# Fitting a nanobody to an LTXXQ motif protein

How can a binder cover exposed aromatic rings while satisfying the charged and polar groups around them? That is the problem posed by this largely helical site on an LTXXQ motif family protein from Tepidimonas, where phenylalanines lie among arginines, acids and glutamines.

Target sequence: MTTPFFATRRSQVRRATTAALLAGGLALAAAPALARTSVADESTPIAELMPLLIKHDAQLGLNDAQRQALEQFRKEAMPRRIALTKRIRDLRGELRLAILEGAPAARRDELRQQLVQAEQEHLQARERCVDFVRSTLSPEQFARVRQWYIDGIQ

Starting nanobody: QVKLQESGGGLVQPGESLTLSCAVSVRVSSDLFRGWYRQAPGKQREMVASIFESGKTYYLDSVKGRFTVSRDNTKNTVKLQMNSLKPEDTAIYYCNALLLVGGSWGPYWGQGTQVTVSS

Computed backbone of the complex, before any changes:
Amino acid sequence: MTTPFFATRRSQVRRATTAALLAGGLALAAAPALARTSVADESTPIAELMPLLIKHDAQLGLNDAQRQALEQFRKEAMPRRIALTKRIRDLRGELRLAILEGAPAARRDELRQQLVQAEQEHLQARERCVDFVRSTLSPEQFARVRQWYIDGIQ
Amino acid sequence: QVKLQESGGGLVQPGESLTLSCAVSVRVSSDLFRGWYRQAPGKQREMVASIFESGKTYYLDSVKGRFTVSRDNTKNTVKLQMNSLKPEDTAIYYCNALLLVGGSWGPYWGQGTQVTVSS
């Protein structure tokens, strides 16, 4: 007949561990999603133009060649853009924790350098999109897109 | 310095053919897009033909079946074969490219080459 004395001592340890974990539950109070969304969007001087073109499709008067070229550019750029956005989000999260935990300066420097490089690539990708749209549209069409963009960020 | 060099323009009779070439002067890390554009006197520039890195091509309706764009990556060259030329094809033809060179992206434009089809 096995005695259950282990259960009693493990119960007391679990109570103390649970209390420490409940105190550690302050991590759930972080609301980084709202701050993360706002800061991430404002850190880039230009947004993607393709959603704006889609929104105003009826008003642009794209011919079939223009439409097909724009759609192909979006398809070819999308996988790299998705991967890059995820990498930036992950690096920002990792660097945030490293700063808050006082990680060694060398580790924080490495993360910071990787983040800056990824953000530069992201900005360059958006610039390429703007340049492609300008080349593909007529000057009159692009002037309208530019105005819709400017009106939308006021 | 990145240079796009168009060549192959000239004066031809209706129904004749020309081949335009667009060569890049430097090694390219990525070549996402090449496009041929034209501008006739008094008109806005229009896209005539384009080719993506994937090899997909697109054409202005008025040149479909007559013009063919192709890419030779070993020579960093894109060509526009123009068959059955008409007087309305008379224009300055420009090459445009989205290239990665030396860590920098840019659109690059050539200086243009004149194509004249006598009327």

However believable they seem, the structures and binding effects described here are computed, not measured. Numbering is sequential along each chain and follows no antibody scheme. Every substitution is in the nanobody, and each mutant is made from and compared with the incumbent, the best design so far.

## F52R/S104Q

What follows from placing arginine in CDR2 and glutamine in CDR3? F52R/S104Q is predicted to impair binding. In the starting design, F52 rests against target A69, Q72, F73, E76 and F132, while S104 only grazes target Q124. The mutant has no reliable pose, so its contacts are unknown, but putting a charge in place of a well-packed ring is a plausible cost.

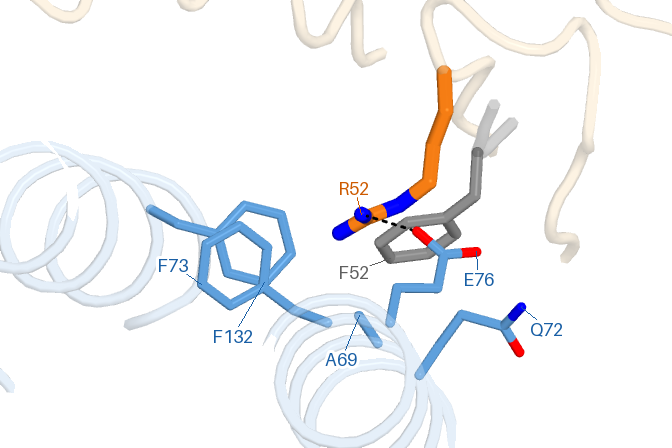
F52R beside target A69, Q72, F73, E76 and F132, with the old side chain gray, the new one orange and target residues blue. Dashes in these pictures mark polar contacts in a single prediction; some don't hold up in repeat predictions, and the text doesn't count them.

## F52R/S54M

How does the same arginine fare with a nearby methionine? F52R/S54M is also a poorer predicted binder, so the starting design stays. It gives up both the F52 ring and the S54 hydroxyl, a hydrogen-bond partner for target E76. No dependable pose emerges. Suspicion falls on the shared F52R, though neither mutant isolates it.

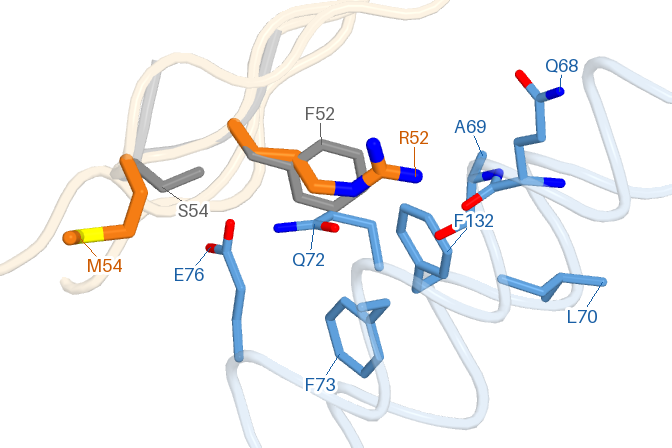
F52R/S54M laid onto the earlier pose, near target Q72, F73, E76 and F132.

## L32Y/S54T

What do tyrosine in CDR1 and threonine in CDR2 do? L32Y/S54T brings a large predicted gain and becomes the incumbent. L32 merely brushes target E76 and R128, whereas Y32 packs against target F73 and R128. T54 keeps the hydrogen bond to target E76. Elsewhere, framework Y37 gains a hydrogen bond to target T136, while F52 leaves target Q72 and F132. An aromatic ring suits both phenylalanine and arginine neighbours, so tyrosine is the likelier contributor.

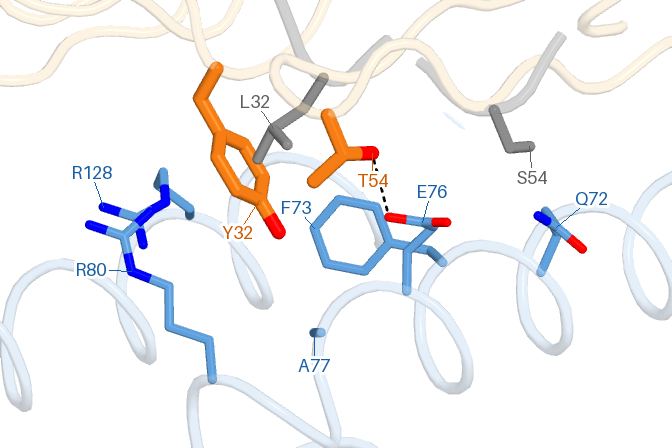
L32Y/S54T with target F73, E76, R80 and R128.

## V28I/Y32L

What if leucine returns, alongside an isoleucine in CDR1? Predicted binding is much weaker for V28I/Y32L. V28 has no lasting target contact, while Y32 covers target F73 and R128. The mutant cannot be placed with confidence, but the result fits the idea that the tyrosine matters.

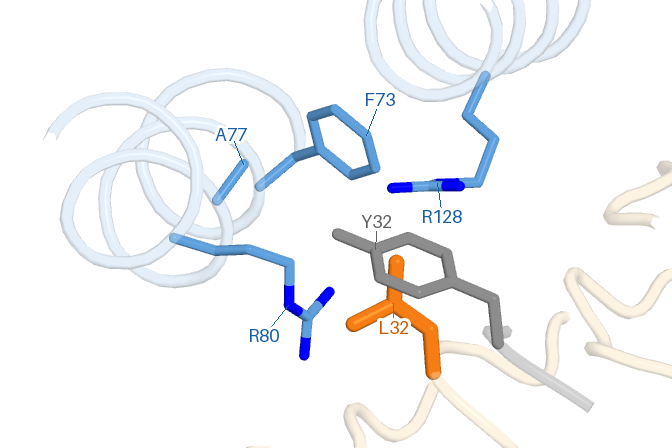
Y32L near target F73, A77, R80 and R128.

## E53D/Y58F

Does trimming two CDR2 side chains make a difference? E53D/Y58F is predicted to improve binding and is carried forward. E53 hardly meets target R80, but the shorter D53 forms a salt bridge with it, perhaps because its carboxylate is better placed. F58 retains tyrosine's packing against target Q68, A69 and Q72, suggesting that the hydroxyl is dispensable. Binder Y32 also gains contact with target R80, F33 with target F73, and E46 with target A65.

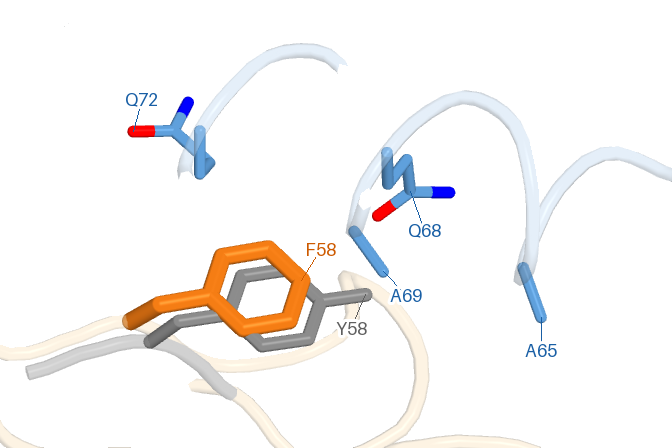
Y58F against target A65, Q68, A69 and Q72.

## F58W/S104R

What comes of a larger ring in CDR2 and arginine in CDR3? F58W/S104R is a better predicted binder and takes over as the incumbent. W58 lies on target Q68, A69 and Q72, just as F58 does, and neither residue at binder position 104 holds a steady contact. The broader indole may cover the helix more fully, but the contacts alone do not explain the gain.

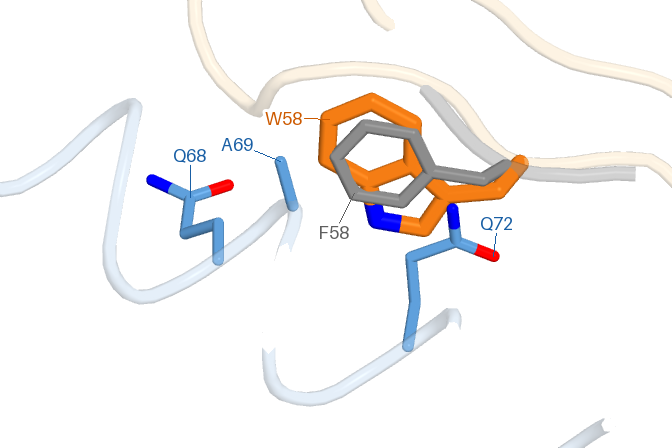
F58W against target Q68, A69 and Q72.

## Y32M/S50Q

How does the interface respond to methionine in CDR1 and glutamine in CDR2? Y32M/S50Q gives a large predicted loss. In the incumbent, Y32 packs against target F73, R80 and R128, and S50 skims target Q72. The mutant's pose is uncertain. A flexible chain may replace the ring poorly, or glutamine may crowd the interface.

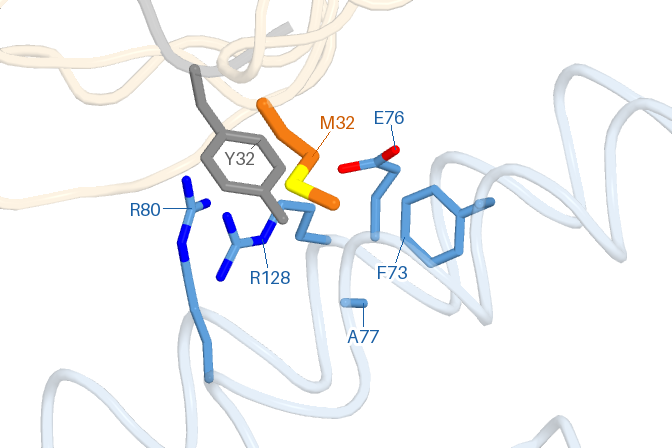
Y32M near target F73, R80 and R128.

## F33R/W105E

What happens when charges replace rings in CDR1 and CDR3? F33R/W105E is predicted to impair binding severely. R33 still touches target F73 and F132, but sets a charge against nonpolar rings. E105 forms a salt bridge with target R128, yet loses tryptophan's packing and hydrogen bond with target Q124. The new ion pair apparently cannot make up for the combined changes.

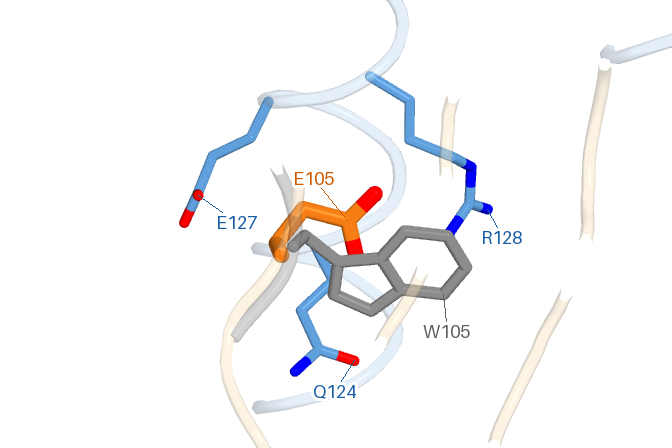
W105E beside target Q124, E127 and R128.

## D53G/P107T

What is the effect of glycine in CDR2 with threonine in CDR3? D53G/P107T is a far poorer predicted binder. Glycine removes the salt bridge to target R80, and binder Y32 loses that arginine too. T107 keeps proline's packing against target D131 and adds a hydrogen bond to it. The missing bridge, and possibly looser loops, may outweigh that addition.

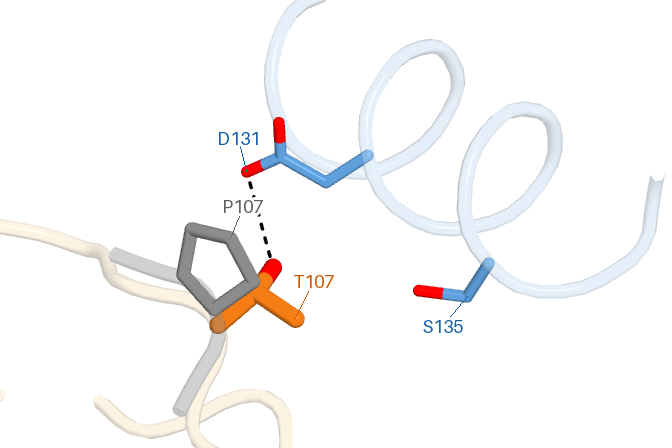
P107T beside target D131 and S135.

## Y32F/T54Q

Where do phenylalanine in CDR1 and glutamine in CDR2 lead? With Y32F/T54Q, predicted binding is much weaker. F32 holds target F73 and R128 but loses R80. T54 only grazes target R80 in the incumbent, and Q54 finds no steady partner. Tyrosine's hydroxyl may help engage that arginine, although the glutamine could share the blame.

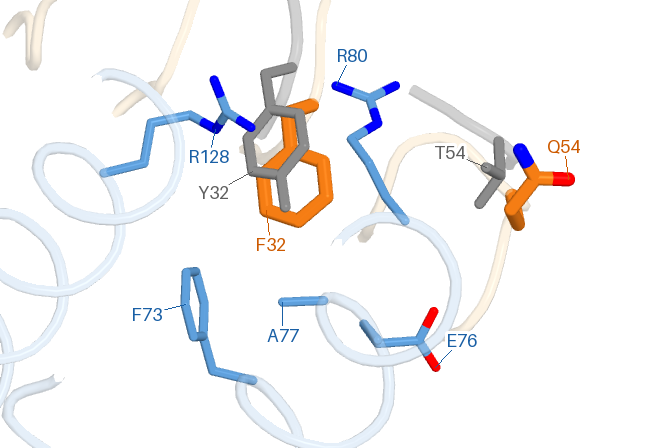
Y32F/T54Q with target F73, E76, R80 and R128.

## Y32E/K56R

How do an acid in CDR1 and arginine in CDR2 compare with the incumbent? Y32E/K56R produces a large predicted loss. E32 forms salt bridges with target R80 and R128, and R56 adds one with target E76, against which lysine only packs. However, binder positions 32 and 33 both lose target F73. Exposed ion pairs compete with water and may be worth less here than aromatic packing.

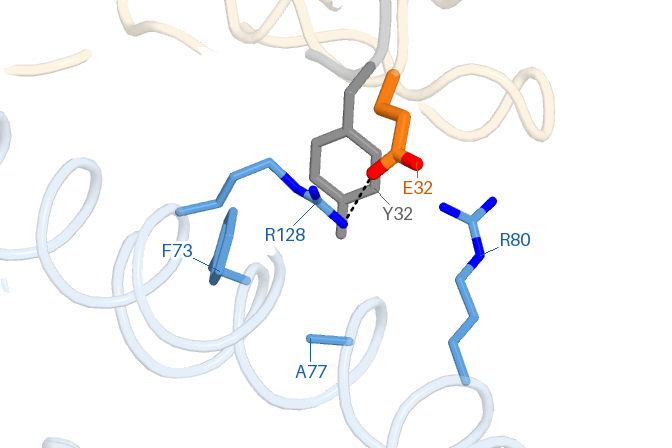
Y32E near target F73, R80 and R128.

## Y32T/N96L

What about threonine in CDR1 and leucine in CDR3? Y32T/N96L is predicted to impair binding greatly. T32 retains target R128 but loses F73 and R80, while L96, like the asparagine it replaces, scarcely reaches target S135. Threonine is probably too short to span the patch that tyrosine covers.

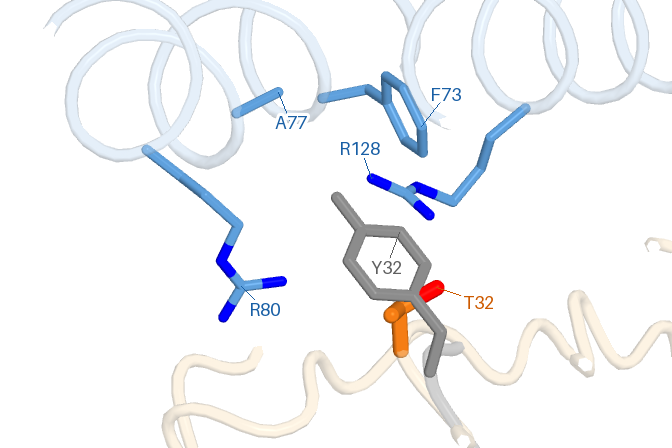
Y32T beside target F73, A77, R80 and R128.

## F33M/D53I

How do methionine in CDR1 and isoleucine in CDR2 fare together? F33M/D53I makes a much poorer predicted binder. It removes the ring lying against target F73 and F132, along with the charge paired with target R80. Either could matter, and there is no trustworthy pose to show what the replacements do.

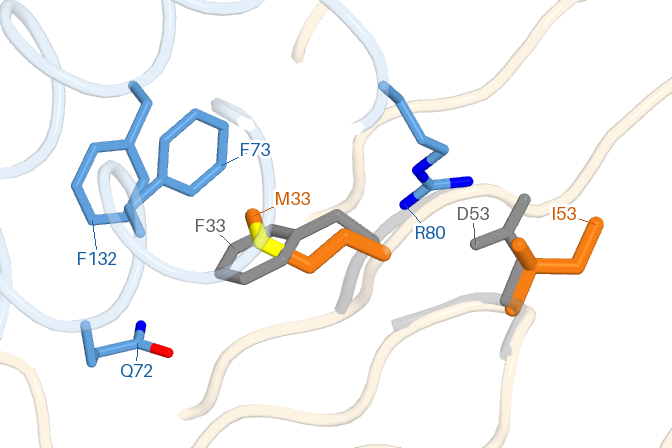
F33M/D53I laid onto the earlier pose, with target Q72, F73, R80 and F132.

## F52L/P107S

What results from leucine in CDR2 and serine in CDR3? Predicted binding is far weaker with F52L/P107S. F52 contacts target F73 and E76, whereas L52 keeps only E76, and binder L98 loses target F73 as well. S107 stays against target D131, as proline does. Reduced coverage of the target ring is a likely cause, though losing proline's rigidity may contribute.

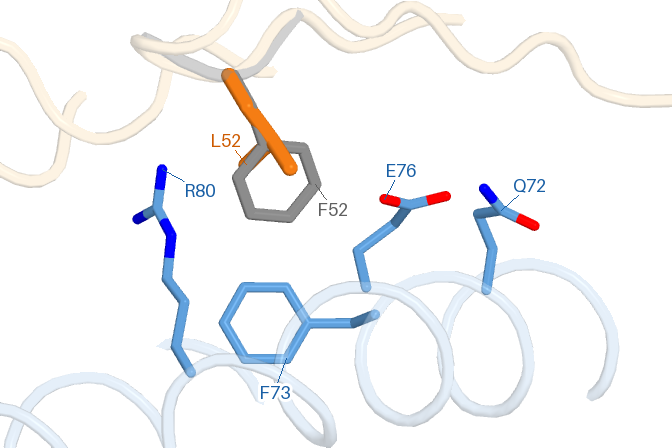
F52L near target Q72, F73, E76 and R80.

## Y32S/W58T

What do small hydroxyl-bearing residues do in CDR1 and CDR2? Y32S/W58T brings a large predicted loss. S32 keeps none of tyrosine's steady contacts, and T58 retains target Q68 but loses A69 and Q72. The pose shifts, and new contacts, including a hydrogen bond from framework Q44 to target E140, seem unable to replace the two rings.

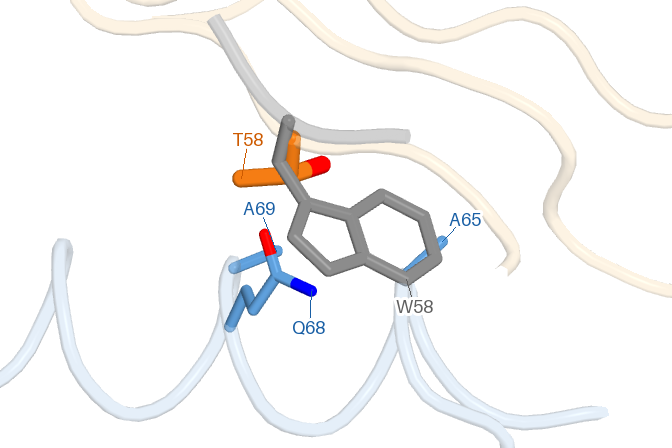
W58T near target A65, Q68 and A69, with the old binder laid onto the new pose.

## What this target wants from a binder

The best design overall is the incumbent established by F58W/S104R. It carries L32Y/E53D/S54T/Y58W/S104R relative to the start and is a far better predicted binder, with a confidently modelled interface.

Final sequence: QVKLQESGGGLVQPGESLTLSCAVSVRVSSDYFRGWYRQAPGKQREMVASIFDTGKTWYLDSVKGRFTVSRDNTKNTVKLQMNSLKPEDTAIYYCNALLLVGGRWGPYWGQGTQVTVSS

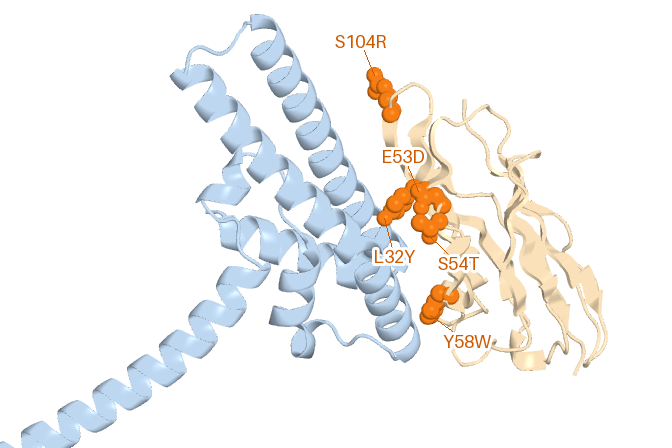
The whole final complex, with the target pale blue, the binder pale orange and side chains that differ from the start as orange spheres.

The predictions favor aromatic coverage of target F73 by binder Y32, F33 and F52, supported by L98. Tyrosine appears best suited to position 32, where it also reaches target R80 and R128. Around this core, they favor aspartate at binder position 53 to pair with target R80, and a broad ring at 58 over target Q68, A69 and Q72. They also favor keeping W105 against target Q124 and R128, and P107 against target D131. Binder T54 and R104 are retained without a clear contact role.

Because the substitutions come in pairs, these individual preferences remain inferences. The predictions argue against shrinking the interface rings, removing the acid at 53, or trading aromatic packing for extra salt bridges.